User: What is the target?

Expert: A protein annotated as a GTP-binding signal recognition particle from an unclassified Parcubacteria bacterium, possibly just one domain of it. All structures and outcomes here are computed predictions, not measurements.

User: The target sequence is: MDTKIRKRAVVYKADLLYPELCYRIIGIVFDIFYKVGYGFTEKQYGKAIEIALKETGLDYKKELPVRINYKNTFLTTNYLDFLIDNKIILELKQGNLFLKKDIDQIYKYLKITNLKLGLLIKFTRSGVKFKRIVNIN

The starting nanobody, numbered sequentially rather than by an antibody scheme, is: EVQLQASGGGLVQPGGSLRLSCAASGITLSDYIMSWYRQAPGKQREVVATIFRSGYTDYQDSVEGRFTISRDMAKNTVYLQMNSLKPEDTAVYFCNALYYYNGDISYWGQGTQVTVSS

Predicted structure:
Amino acid sequence: MDTKIRKRAVVYKADLLYPELCYRIIGIVFDIFYKVGYGFTEKQYGKAIEIALKETGLDYKKELPVRINYKNTFLTTNYLDFLIDNKIILELKQGNLFLKKDIDQIYKYLKITNLKLGLLIKFTRSGVKFKRIVNIN
Amino acid sequence: EVQLQASGGGLVQPGGSLRLSCAASGITLSDYIMSWYRQAPGKQREVVATIFRSGYTDYQDSVEGRFTISRDMAKNTVYLQMNSLKPEDTAVYFCNALYYYNGDISYWGQGTQVTVSS
């Protein structure tokens, strides 16, 4: 039995998760980058995203706390950059490459929050890159 | 009154090409996120390609490198150039306009059939 087969079938359905909401979010990110370009910090891009979320009427929570436990013992609190419409986790990273640790962090957040979809966004010199990350329970 | 008129579908052999058009009236493309969706028999409708109002694009993995979405602002028209077509691309294709400022406002075109058969 190969658990990869189960995960692939589940990931296939991820392309259908909230496509209009995803495009609204991705559209905001592209619009910001088109207007301000490369060279800002994650916090500066995050502030621009918050302004655009308000402008477009998307419901959101920023810096949402997520408690991390190990074997029922509290370790720490991490903070999501954004939770949009109570459906999609949005995380911003500077740099040119999607690191495995960043992807794994989003998977962890999705499992803890019991959410299905995360968007990892990178602002790079050559443009905006994004990766869809799916948790199918 | 808003209308999205999709055209350009047809029957083509594997490896062939088609160009779909979506002529818009009643809206200005610069305020909308424009997408092509497709629906194969027995499957859910899925997004294929999107062009954002900034001009940036996004593609479904299975079509990236083969399909190109573009627009002509003067003609108020969105295109989907479909190259290296495969039987798996057989579907009804729909264009969609999603208003940037309010996601409750969206419009759908009538579908155009694309059939890829050997």

Where is the site?

Expert: On a mostly helical face. Target Y23, I26, F30, F33 and Y34 form a hydrophobic stretch, with charged E20, R24, D31, K35 and E55 nearby. Each candidate makes one substitution in the parent, meaning the best design so far.

User: Binder Y56, in CDR2, rests against target F30 and F33. Y56F: keep or toss, binding-wise?

Expert: Keep; predicted binding improves, and this becomes the parent. F56 touches the same rings. Shedding the hydroxyl probably suits these nonpolar surroundings.

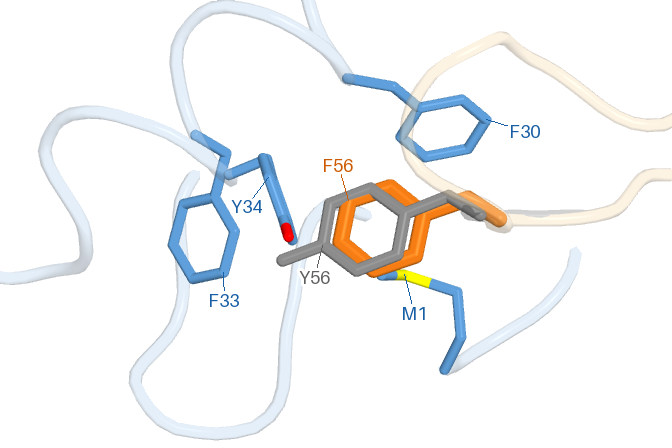
Y56F near target F30, F33 and Y34, with the old side chain gray, the new one orange and target residues blue. Here and below, any dashes link polar atoms that lie close in one sampled model; some don't hold up in repeat predictions, and the text doesn't count them.

User: Binder F52, in CDR2, lies against target Y23, I26, G27 and F30. Is F52S harmful or helpful?

Expert: Very harmful, apparently: the predicted complex becomes unreliable. Serine is probably too small and polar to fill the space over G27, which has no side chain.

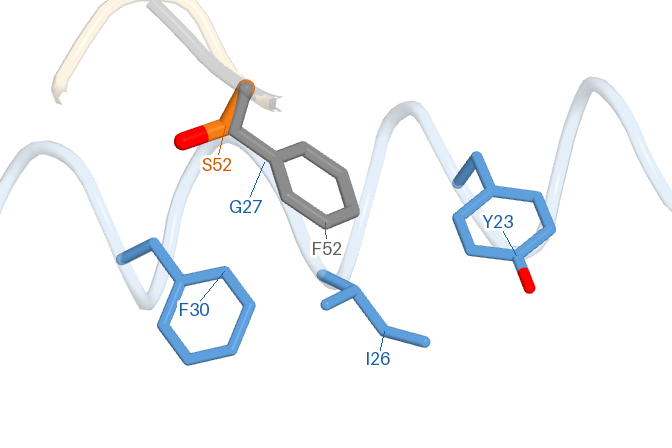
F52S overlaid on the parent's pose, with target Y23, I26, G27 and F30.

User: Binder Y59, in CDR2, makes no consistent target contact. How does Y59K fare compared with the parent?

Expert: About equally in the prediction, so the parent stays. The binder repositions, but lysine finds no lasting partner either, suggesting this side chain contributes little.

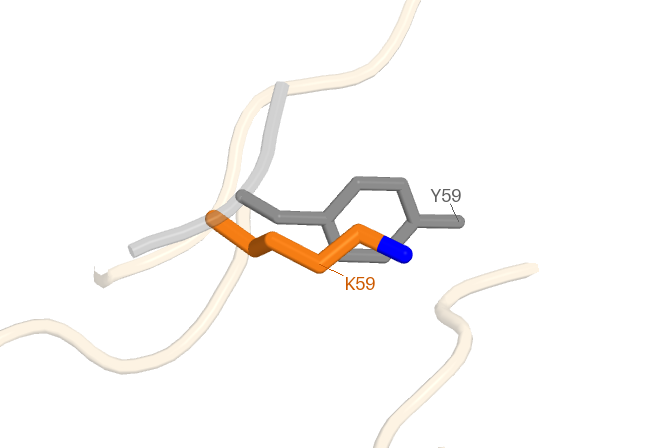
Y59K, with no target residue close enough to draw.

User: Binder Y100, in CDR3, touches target I28, D31 and T56. Suppose someone swaps in Y100H. Is that an upgrade?

Expert: No, a large predicted downgrade, with no dependable placement on the target. Histidine's smaller, more polar ring may fail to span that surface.

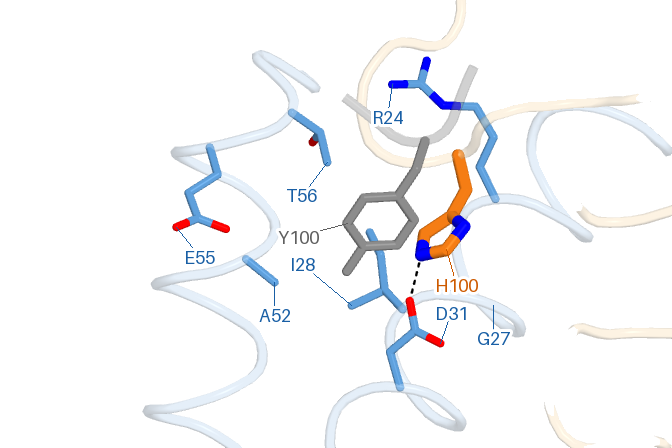
Y100H among target I28, D31 and T56.

User: Back to binder F56, against target F30 and F33. Is F56I a stronger or weaker binder than the parent?

Expert: Weaker, as modelled. The binder moves, and isoleucine keeps F30 and reaches target T3 but loses F33. Hydrophobicity alone seems insufficient without a ring's reach and flat shape.

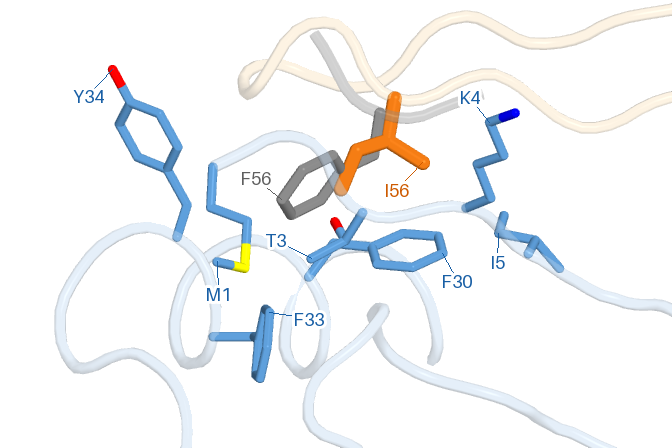
F56I near target T3, F30 and F33.

User: Binder Y100 again, on target I28, D31 and T56. Y100N: keep or toss?

Expert: Toss; predicted binding worsens sharply, and the docking is uncertain. Like histidine, asparagine offers hydrogen bonds but lacks tyrosine's length and broad face, which seem to matter here.

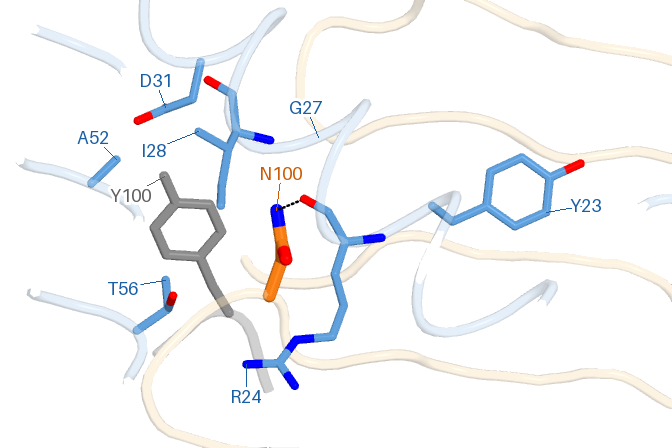
Y100N among target I28, D31 and T56.

User: Binder G103, in CDR3, only grazes target R24. Is G103D harmful or helpful?

Expert: Very harmful, by prediction, with no trustworthy binding arrangement. Aspartate could in principle pair with R24, but the loop may need glycine's flexibility or small size.

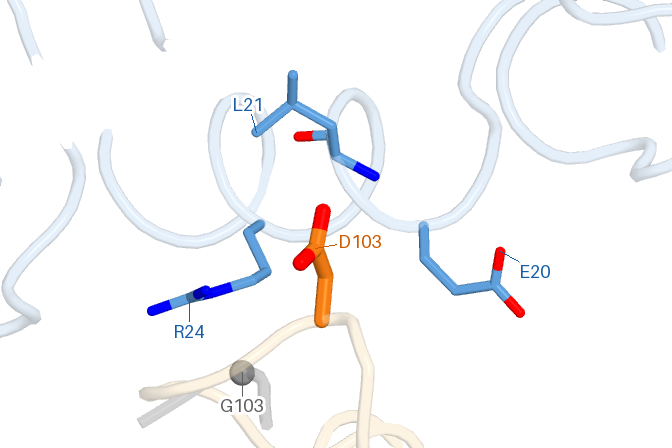
G103D near target E20, L21 and R24.

User: Binder T50, in CDR2, touches target Y23. How does T50Y fare against the parent?

Expert: About equally in the model, so it isn't adopted. Tyrosine still touches Y23, but the binder resettles and its framework V47 loses that contact, perhaps cancelling any gain.

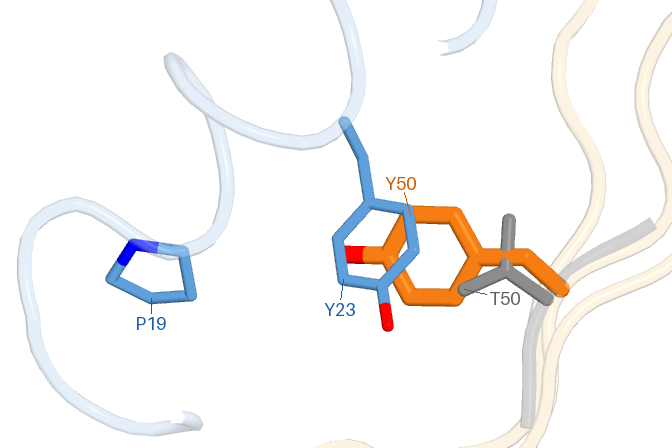
T50Y beside target P19 and Y23.

User: Suppose binder F56, on target F30 and F33, is changed by F56V. An upgrade?

Expert: No, a large computed downgrade, leaving the binder's position in doubt. Valine is shorter still than isoleucine, consistent with this spot favoring a ring that reaches both phenylalanines.

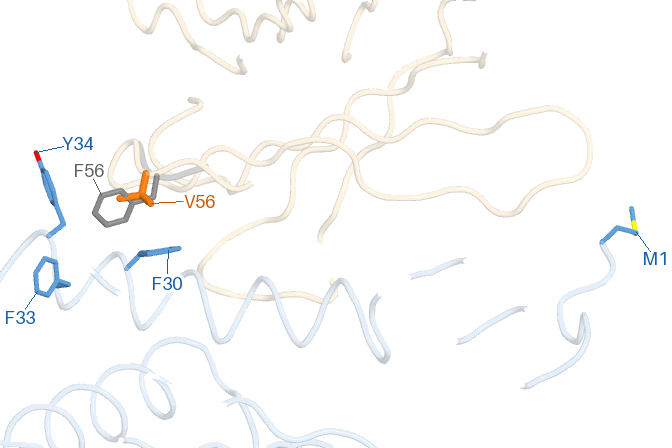
F56V near target F30, F33 and Y34.

User: Returning to binder G103, which brushes target R24, is G103S stronger or weaker than the parent?

Expert: Predicted to be much weaker, with no convincing complex. Since small, neutral serine also fails, aspartate's charge is unlikely to be the whole problem. Glycine may permit a tight fit or an unusual backbone bend.

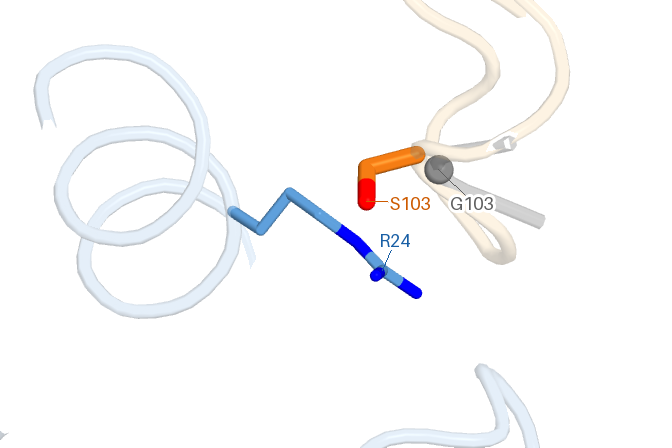
G103S overlaid on the parent's pose, beside target R24.

User: Binder N96, in CDR3, makes only slight contact with target E20. N96S: keep or toss?

Expert: Toss; predicted binding worsens, and the placement becomes unsure. So light a contact doesn't explain that; asparagine may support the loop's shape.

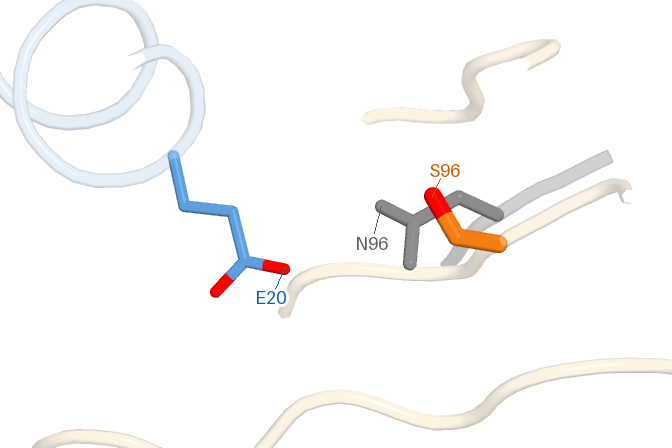
N96S near target E20.

User: Binder S54, in CDR2, touches target Y34. Is S54R harmful or helpful?

Expert: Neither, the prediction suggests, so the parent stands. In an altered pose, arginine touches Y34 and forms a salt bridge with target D31, but also approaches positive K35. Attraction and repulsion may cancel.

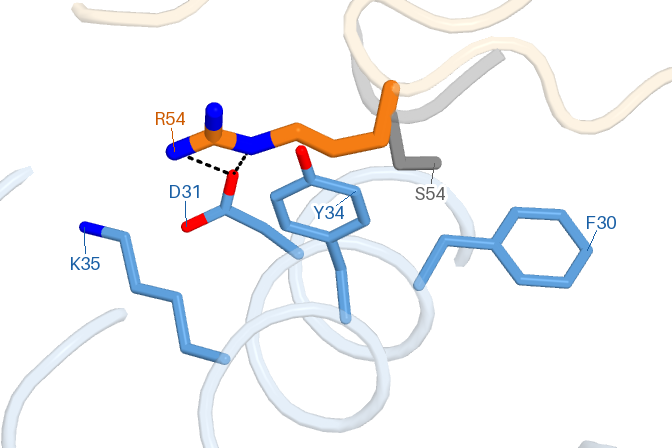
S54R beside target D31, Y34 and K35.

User: Binder Y101, in CDR3, leans on target E55. How does Y101E compare with the parent?

Expert: It is predicted to fare worse, with no reliable docking. The substitution removes a ring and probably puts a negative charge beside another, and either could hurt.

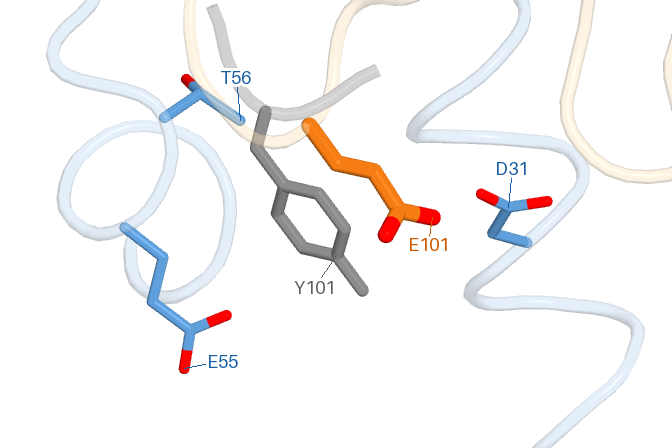
Y101E near target D31, E55 and T56.

User: Binder S54 still touches target Y34. Suppose someone swaps in S54F. Is that an upgrade?

Expert: Yes, a large predicted upgrade, and the new parent. The binder adjusts, and the ring lies against target D31, Y34 and K35. It likely covers more surface than serine without bringing arginine's charge near K35.

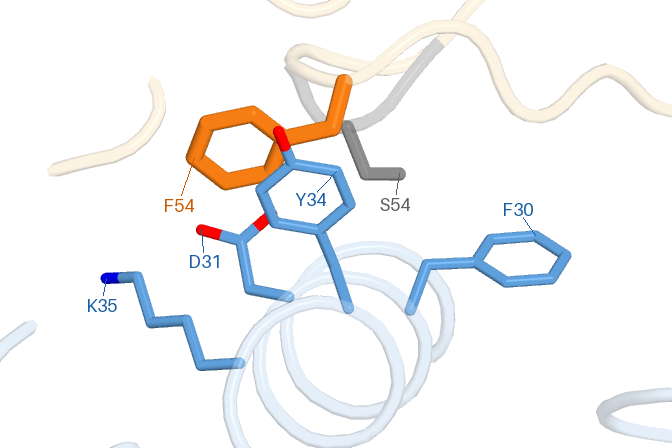
S54F beside target D31, Y34 and K35.

User: Binder S106, in CDR3, has no stable target contact. Is S106K stronger or weaker than the parent?

Expert: Stronger in the prediction, so it is carried forward. Lysine lies against target E20 and forms a salt bridge with it, probably supplying the reach and charge that serine lacks.

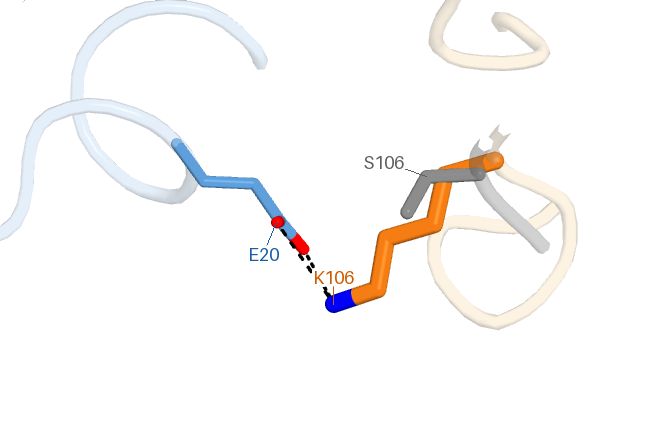
S106K beside target E20.

User: Binder D58, in CDR2, touches target Y23 and F130, with a hydrogen bond to Y23 and a salt bridge to R132. D58L: keep or toss?

Expert: Toss; modelled binding worsens. Leucine touches target Y23, I26, F30 and F130 but forms neither polar link. The added hydrophobic contact apparently cannot replace them.

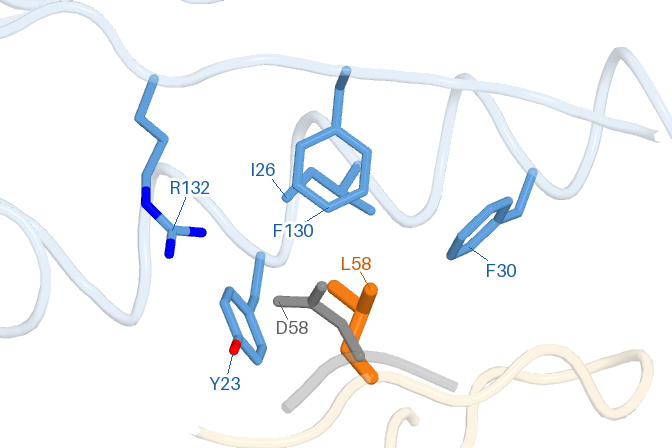
D58L among target Y23, I26, F30, F130 and R132.

User: Binder N102, in CDR3, lightly brushes target R24 and T56. Is N102S harmful or helpful?

Expert: Very harmful, according to the prediction. Serine grazes only R24, the binder is displaced, and its F56 loses target F33. The local change hardly explains so large a drop; asparagine may brace CDR3 and thus orient the whole binder.

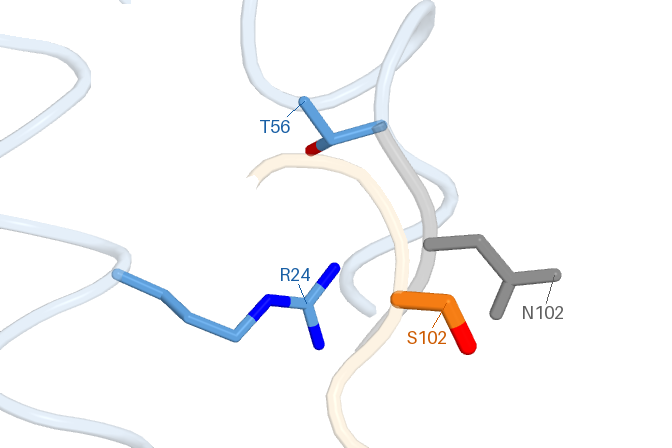
N102S near target R24 and T56.

User: Which design comes out best overall?

Expert: The one carrying Y56F, S54F and S106K. It is predicted to bind far better than the start, with a confidently modelled interface.

Its sequence is: EVQLQASGGGLVQPGGSLRLSCAASGITLSDYIMSWYRQAPGKQREVVATIFRFGFTDYQDSVEGRFTISRDMAKNTVYLQMNSLKPEDTAVYFCNALYYYNGDIKYWGQGTQVTVSS

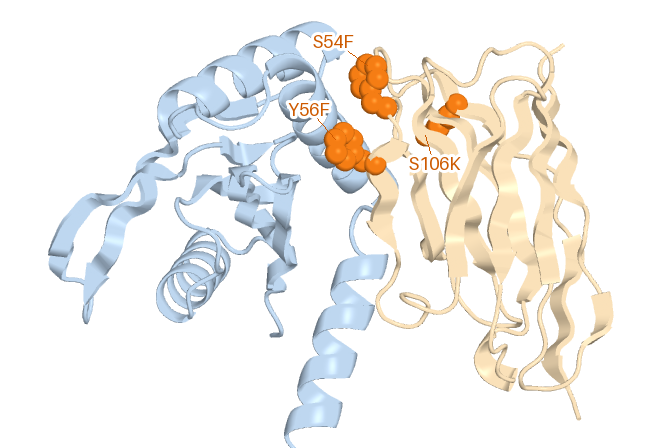
The final complex, with the target pale blue, the binder pale orange and side chains that differ from the start as orange spheres.

User: What does this target want from a binder?

Expert: The predictions favor aromatic rings along its helical face. In CDR2, that means F52 over target Y23, I26, G27 and F30, F54 against D31, Y34 and K35, and F56 against F30, F33 and Y34. In CDR3, they favor Y101 on target E55 and Y100 across I28, D31 and T56, where it also hydrogen bonds to D31 in the final model.

They also favor well-matched charges: binder D58 with target R132 and Y23's hydroxyl, and binder K106 with target E20. Binder R53 pairs with target D31 too, though no candidate tests it, while another arginine at 54, near target K35, brings no predicted gain.

The models argue against shrinking those rings, trading D58 for a hydrophobic residue, or placing an acid beside target E55. They favor leaving binder N96, N102 and G103 alone despite their faint contacts, possibly because these shape CDR3. Binder positions 50 and 59 look more tolerant, on the evidence of one substitution each.